The target is a thioredoxin family protein from Candidatus Melainabacteria bacterium.

Target sequence: MQSIDPVEFEQIVTKTKNSKLIILDIYHDRCESCKQIEPVMEELKNDLSGNPNISFLKYDLSNPLTIYKSRKIAKELDLENLYKAQRYSGVVLFIDNNSKQVIDTLIAEYDITRYRKVIEERFKNLNS

Starting binder sequence: NRRRYIAAIAAKAYRAAQRGDREELERLLDEILDYLYYYDDDDDDDIEILFYLLFIIYYFLEHR

A model of the two together, with the target as the first chain:
Amino acid sequence: MQSIDPVEFEQIVTKTKNSKLIILDIYHDRCESCKQIEPVMEELKNDLSGNPNISFLKYDLSNPLTIYKSRKIAKELDLENLYKAQRYSGVVLFIDNNSKQVIDTLIAEYDITRYRKVIEERFKNLNS
Amino acid sequence: NRRRYIAAIAAKAYRAAQRGDREELERLLDEILDYLYYYDDDDDDDIEILFYLLFIIYYFLEHR
């Protein structure tokens, strides 16, 4: 019961390793903010699906199995210490994949234009 | 010995739960997750016990 789909695991790890900006959604299924962020994340993923330099991760705190699966991915991506520090859902982190540092945070933010502005500003800096 | 390791973690978790030490429970959760990263491919009943312990600690923490 503890296995991750190996195809999905490899796809997530490979895409994220090749990206410059990681957008990390810290999620819990009993979190109202998370439910409102979910359609925003789906729209952003669709909009940016053609950009190999931007990747999306979810740290799913909903239960021990989702935590375990999220932590395995994080370990492969050198993000495990960052994940260990996270206490709250309803938060989206913007991470420089080279430094593994959080470079911006949006908390309980439901306006997709705020997300687009952060992505534009931070991604431009990482490409320079 | 894996069985001794599991017994030690279970004892620590029990004591932390008795005194309401949420920080120690969170540390133990992280410790189990780190261990499972390296050993979860083992076909071993003791690994299943570690998942069970992970569930117990998690649900204790959820009921703050």

All structures and binding outcomes here were predicted by computation, and none was measured.

## Round 1: L33M and F55V

Mutating the binder with L33M and F55V was predicted to impair binding. L33, in helix 2, had rested against the target's I67, Y68 and R71, and F55, in helix 3, against its P64 and L65. The variant could not be placed reliably, and either mutation may have loosened this largely nonpolar contact.

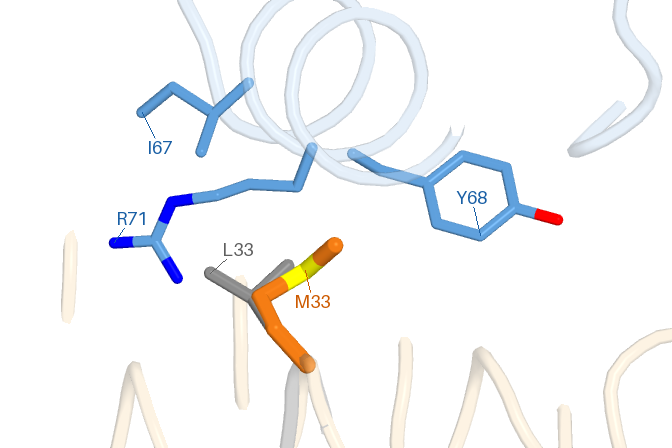
L33M is overlaid on the earlier pose near I67, Y68 and R71, with the old side chain gray, the new one orange and target residues blue. The close-ups each come from a single predicted structure, whose polar contacts are dashed; only those that persist from model to model count as bonds in the text.

## Round 2: Y59F

Y59F scored below the baseline, still the starting design. Y59, in helix 3, had touched the target's P64. Removing just its hydroxyl left the binding position uncertain, which that contact does not explain.

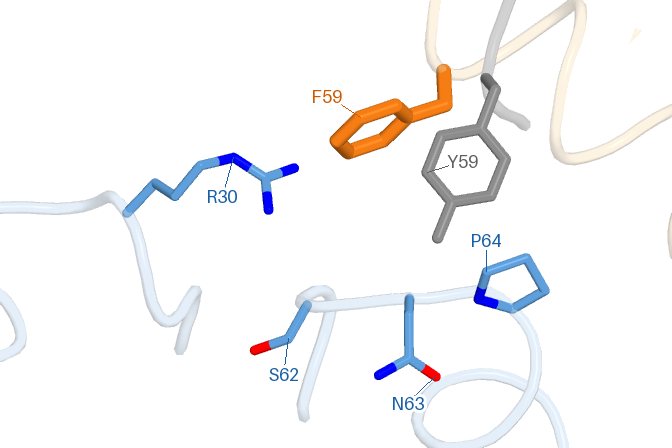
Y59F is overlaid on the earlier pose near the target's R30, S62, N63 and P64.

## Round 3: D40G and F51L

D40G with F51L was predicted to be very harmful. The binder's loop residue D40 had hydrogen-bonded to target Y68 and formed a salt bridge with K72, while F51, in helix 3, lay against Q2, L65 and Y68. No dependable complex emerged, perhaps because both a charge pair and an aromatic ring were gone.

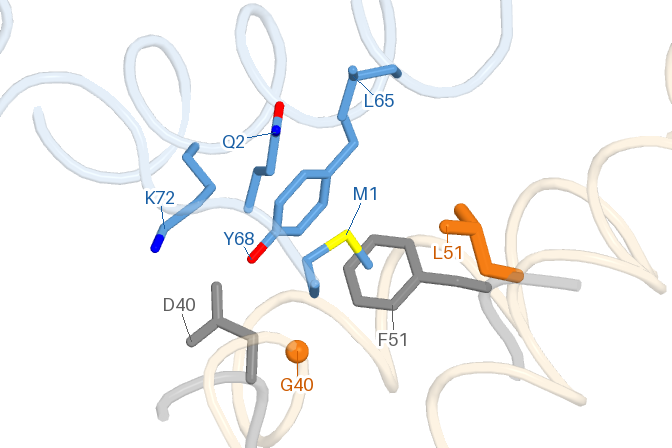
D40G and F51L are shown with the target's M1, Q2, L65, Y68 and K72.

## Round 4: Y37I

Y37I was predicted to boost binding and became the baseline. In helix 2, tyrosine had contacted the target's K72 and K75 and hydrogen-bonded to E76. Isoleucine gave up that bond but added Y68 and R71, although some neighbouring binder residues lost contacts. A compact nonpolar group probably fitted well between the target's ring and the carbon stems of its basic side chains.

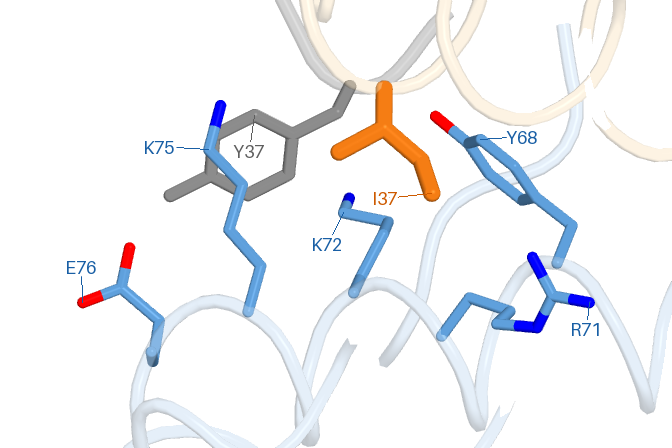
Y37I is shown with the target's Y68, R71, K72, K75 and E76.

## Round 5: I37S and D42N

I37S with D42N came out far behind in the prediction. Serine kept only target K75 from isoleucine's contacts, and binder loop position 42 shifted from grazing M1 to grazing Q2 and S3. New hydrogen bonds from the binder's Y38 and Y39 did not compensate. Lost nonpolar bulk at 37 was the likelier cause, though it was not isolated.

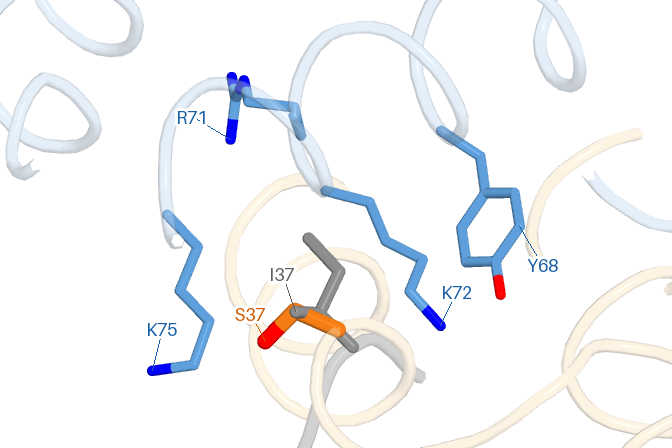
I37S is shown with the target's Y68, R71, K72 and K75.

## Round 6: I37K

I37K was predicted to diminish binding sharply, and it yielded no trustworthy pose. The lysine brought a positive charge to where isoleucine had met the target's R71, K72 and K75, so repulsion was a plausible reason.

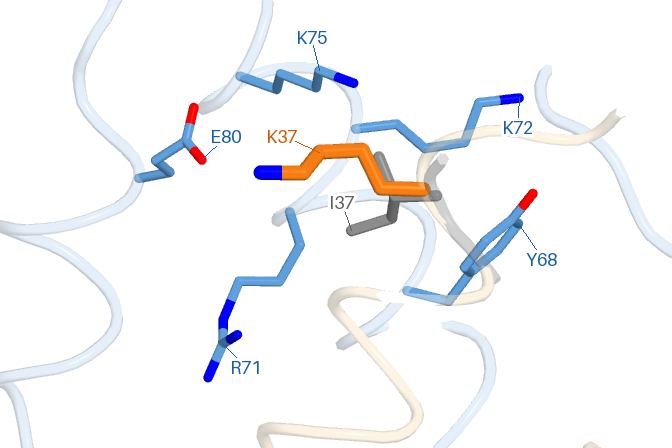
I37K is overlaid on the earlier pose near the target's Y68, R71, K72, K75 and E80.

## Round 7: L54F and E62T

L54F and E62T together scored far below the baseline. In helix 3, L54 had leaned on target P64, and E62 had paired with target R30. The variant's placement was unresolved. The larger ring may have crowded P64, but the threonine could also have contributed.

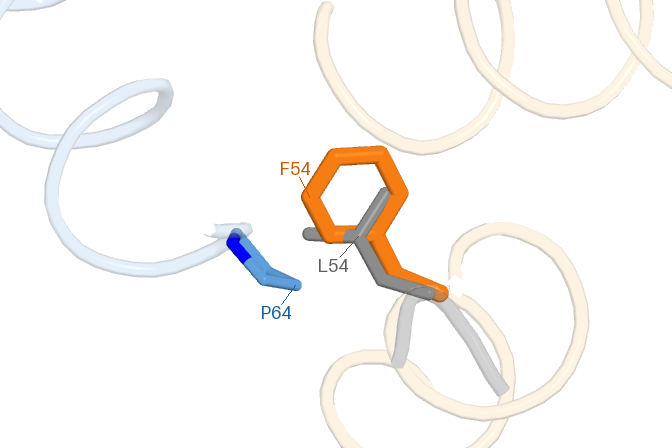
L54F is shown with the target's P64.

## Round 8: L29F and L54A

L29F with L54A was predicted to be helpful, and both were carried forward. In helix 2, L29 had made no lasting target contact, whereas phenylalanine reached P64 and I67. Alanine at 54 only brushed P64. The binder's F55 gained contact with N63, while its Y59 left P64 and its Y58 lost a hydrogen bond to the S62 backbone. Shrinking one side chain may have made room for the other to cover this nonpolar patch.

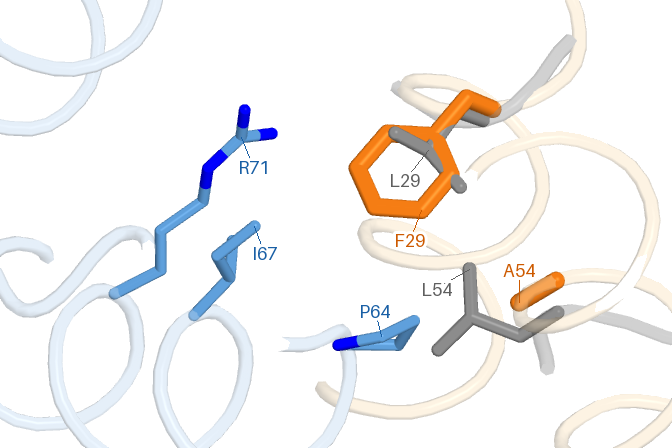
L29F and L54A are shown with the target's P64, I67 and R71.

## Round 9: D30G and E62L

D30G with E62L was predicted to impair binding severely. The binder's D30, in helix 2, had formed a salt bridge with target R71, and E62 had engaged H28 and R30. No reliable arrangement was found. Both acidic groups were gone, and glycine may also have destabilized the helix.

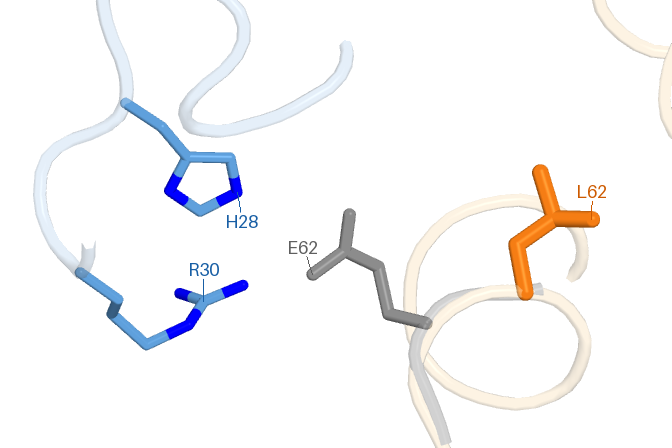
E62L is overlaid on the earlier pose near the target's H28 and R30.

## Round 10: E26Y and Y38E

E26Y with Y38E came out far ahead in the prediction and became the baseline. In helix 2, E26 had by now only skimmed target R87. Tyrosine settled against it, and the binder's E23 gained a salt bridge to the same arginine. Aromatic rings pair well with arginine's flat, charged tip, which may explain the gain. Position 38 had no persistent target contact before or after, but an indirect contribution could not be excluded.

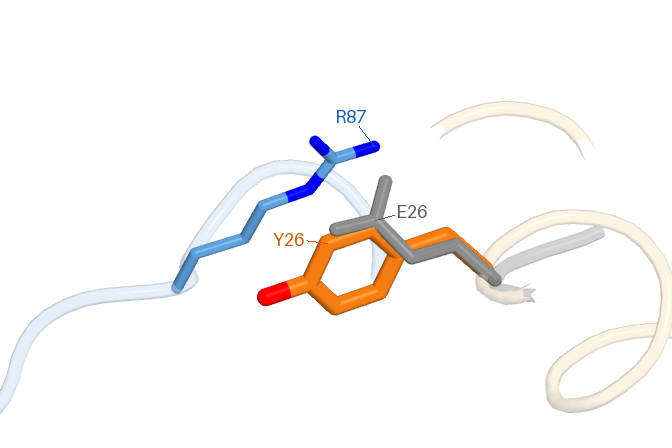
E26Y is shown with the target's R87.

## Round 11: F29M and D34E

F29M with D34E was predicted to be harmful. Methionine kept target P64 but lost I67. Glutamate at 34, also in helix 2, retained both the salt bridge to target K84 and the unfavorable closeness to E80. Reduced coverage by position 29 seemed the likelier cause.

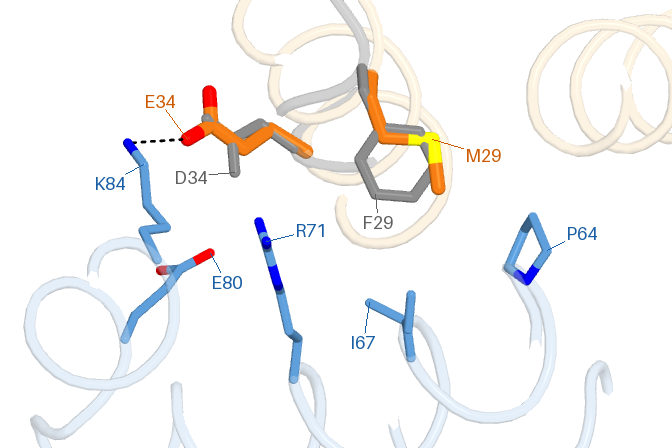
F29M and D34E are shown with the target's P64, I67, R71, E80 and K84.

## Round 12: E62Q

E62Q was predicted to be harmless, scoring about level with the baseline, and was not kept. Glutamine preserved the hydrogen bond to target H28 but lost the salt bridge to R30, suggesting that this charge pair added little.

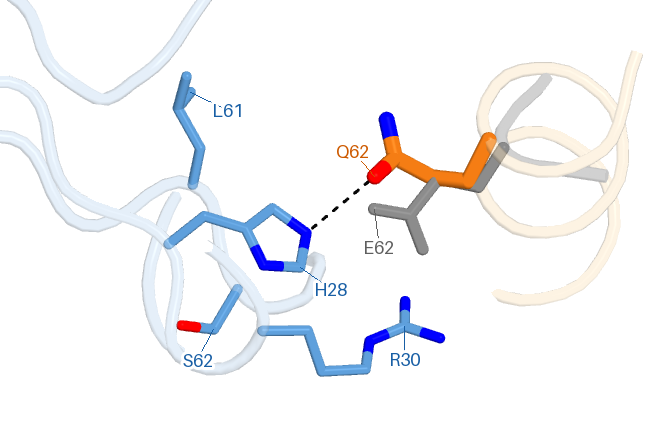
E62Q is shown with the target's H28, R30, L61 and S62.

## Round 13: I37F and E62Q

I37F with E62Q scored below the baseline. Glutamine again kept only target H28, and since it had been neutral alone, phenylalanine was probably responsible. The ring met the same target residues as isoleucine, Y68, R71 and K72, but the binder's D40 fitted less closely against K72. Shape seemed to matter as well as nonpolar character.

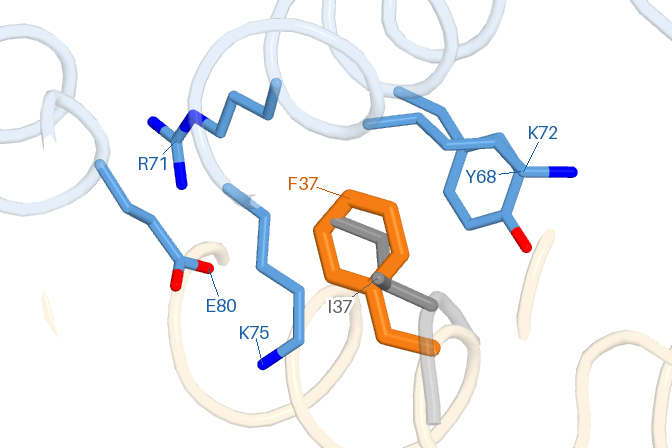
I37F is shown with the target's Y68, R71, K72, K75 and E80.

## Round 14: L33K

L33K was predicted to diminish binding greatly. Leucine had nestled against the target's I67 and Y68, and with lysine the complex could not be modelled with confidence. Burying a positive charge there, close to target R71, was probably costly.

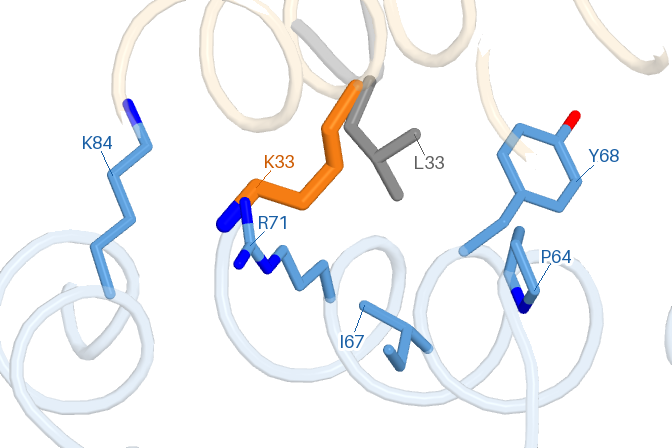
L33K is overlaid on the earlier pose near the target's P64, I67, Y68, R71 and K84.

## Round 15: Y26D and I37Y

Y26D with I37Y fell far behind in the prediction. Aspartate replaced the ring's contact with target R87 by a salt bridge, while the binder's E23 lost its own bridge to R87. Tyrosine at 37 still met Y68, R71 and K72 on the target. Both changes resembled reversals of earlier gains, so either could have mattered.

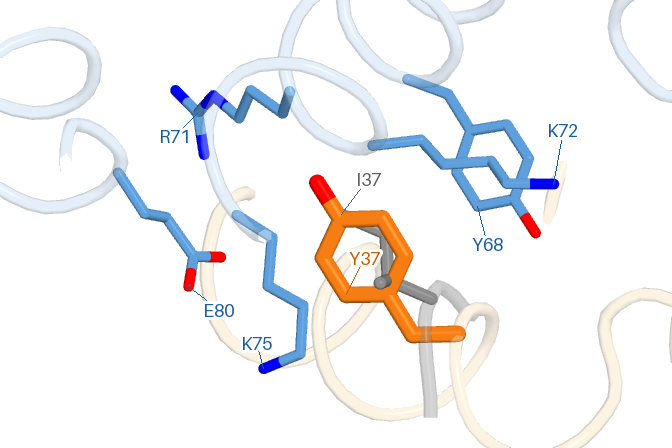
I37Y is shown with the target's Y68, R71, K72, K75 and E80.

## Round 16: D30Y and E62L

D30Y with E62L was predicted to be strongly harmful. Tyrosine touched target R71 without the salt bridge and lost K84, while leucine touched R30 but gave up the polar bonds to it and H28. The binder's D34 picked up R71, but its E23, A54 and F55 lost contacts. As in round 9, the mutations at 30 and 62 could not be judged separately.

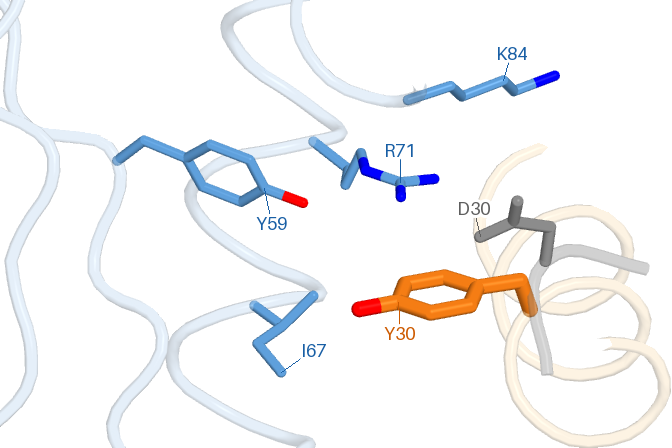
D30Y is shown with the target's Y59, I67, R71 and K84.

## The final design

The best design came from round 10 and carried E26Y, L29F, Y37I, Y38E and L54A. It was predicted to bind far better than the starting design, with a confidently modelled interface.

Final binder sequence: NRRRYIAAIAAKAYRAAQRGDREELYRLFDEILDYLIEYDDDDDDDIEILFYLAFIIYYFLEHR

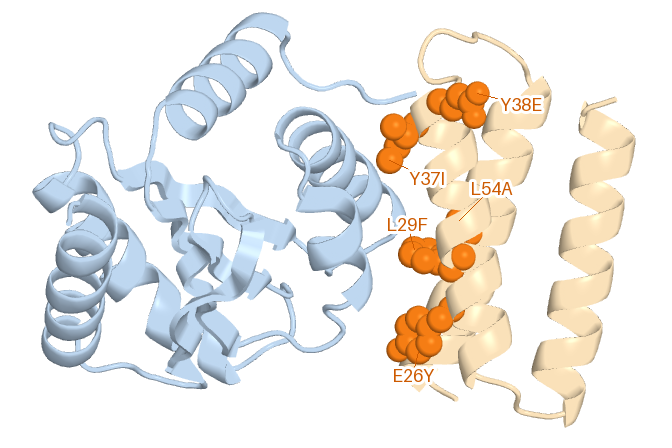
The final complex has the target in pale blue, the binder in pale orange and the side chains that differ from the start as orange spheres.

## What this target wants

The predictions favored nonpolar coverage of the target's P64, L65, I67 and Y68, supplied by the binder's F29, L33, L36, F51, F55 and Y58, with a small alanine at 54 accompanying F29. At binder position 37, compact, branched isoleucine did best against the target's Y68, R71 and K72.

Around this core, they favored a binder tyrosine at 26 and glutamate at 23 for target R87, and retained acids at 30, 34 and 40 facing R71, K84 and K72. Binder position 62 accepted glutamate or glutamine, both able to hydrogen-bond to target H28.

The clearest things to avoid in the binder were lysine at 33 or 37, an aromatic ring at 37 and phenylalanine in place of Y59. Serine at 37, a ring at 54, leucine or threonine at 62 and removal of the acids at 30 or 40 were also disfavored, though only in combination with other mutations.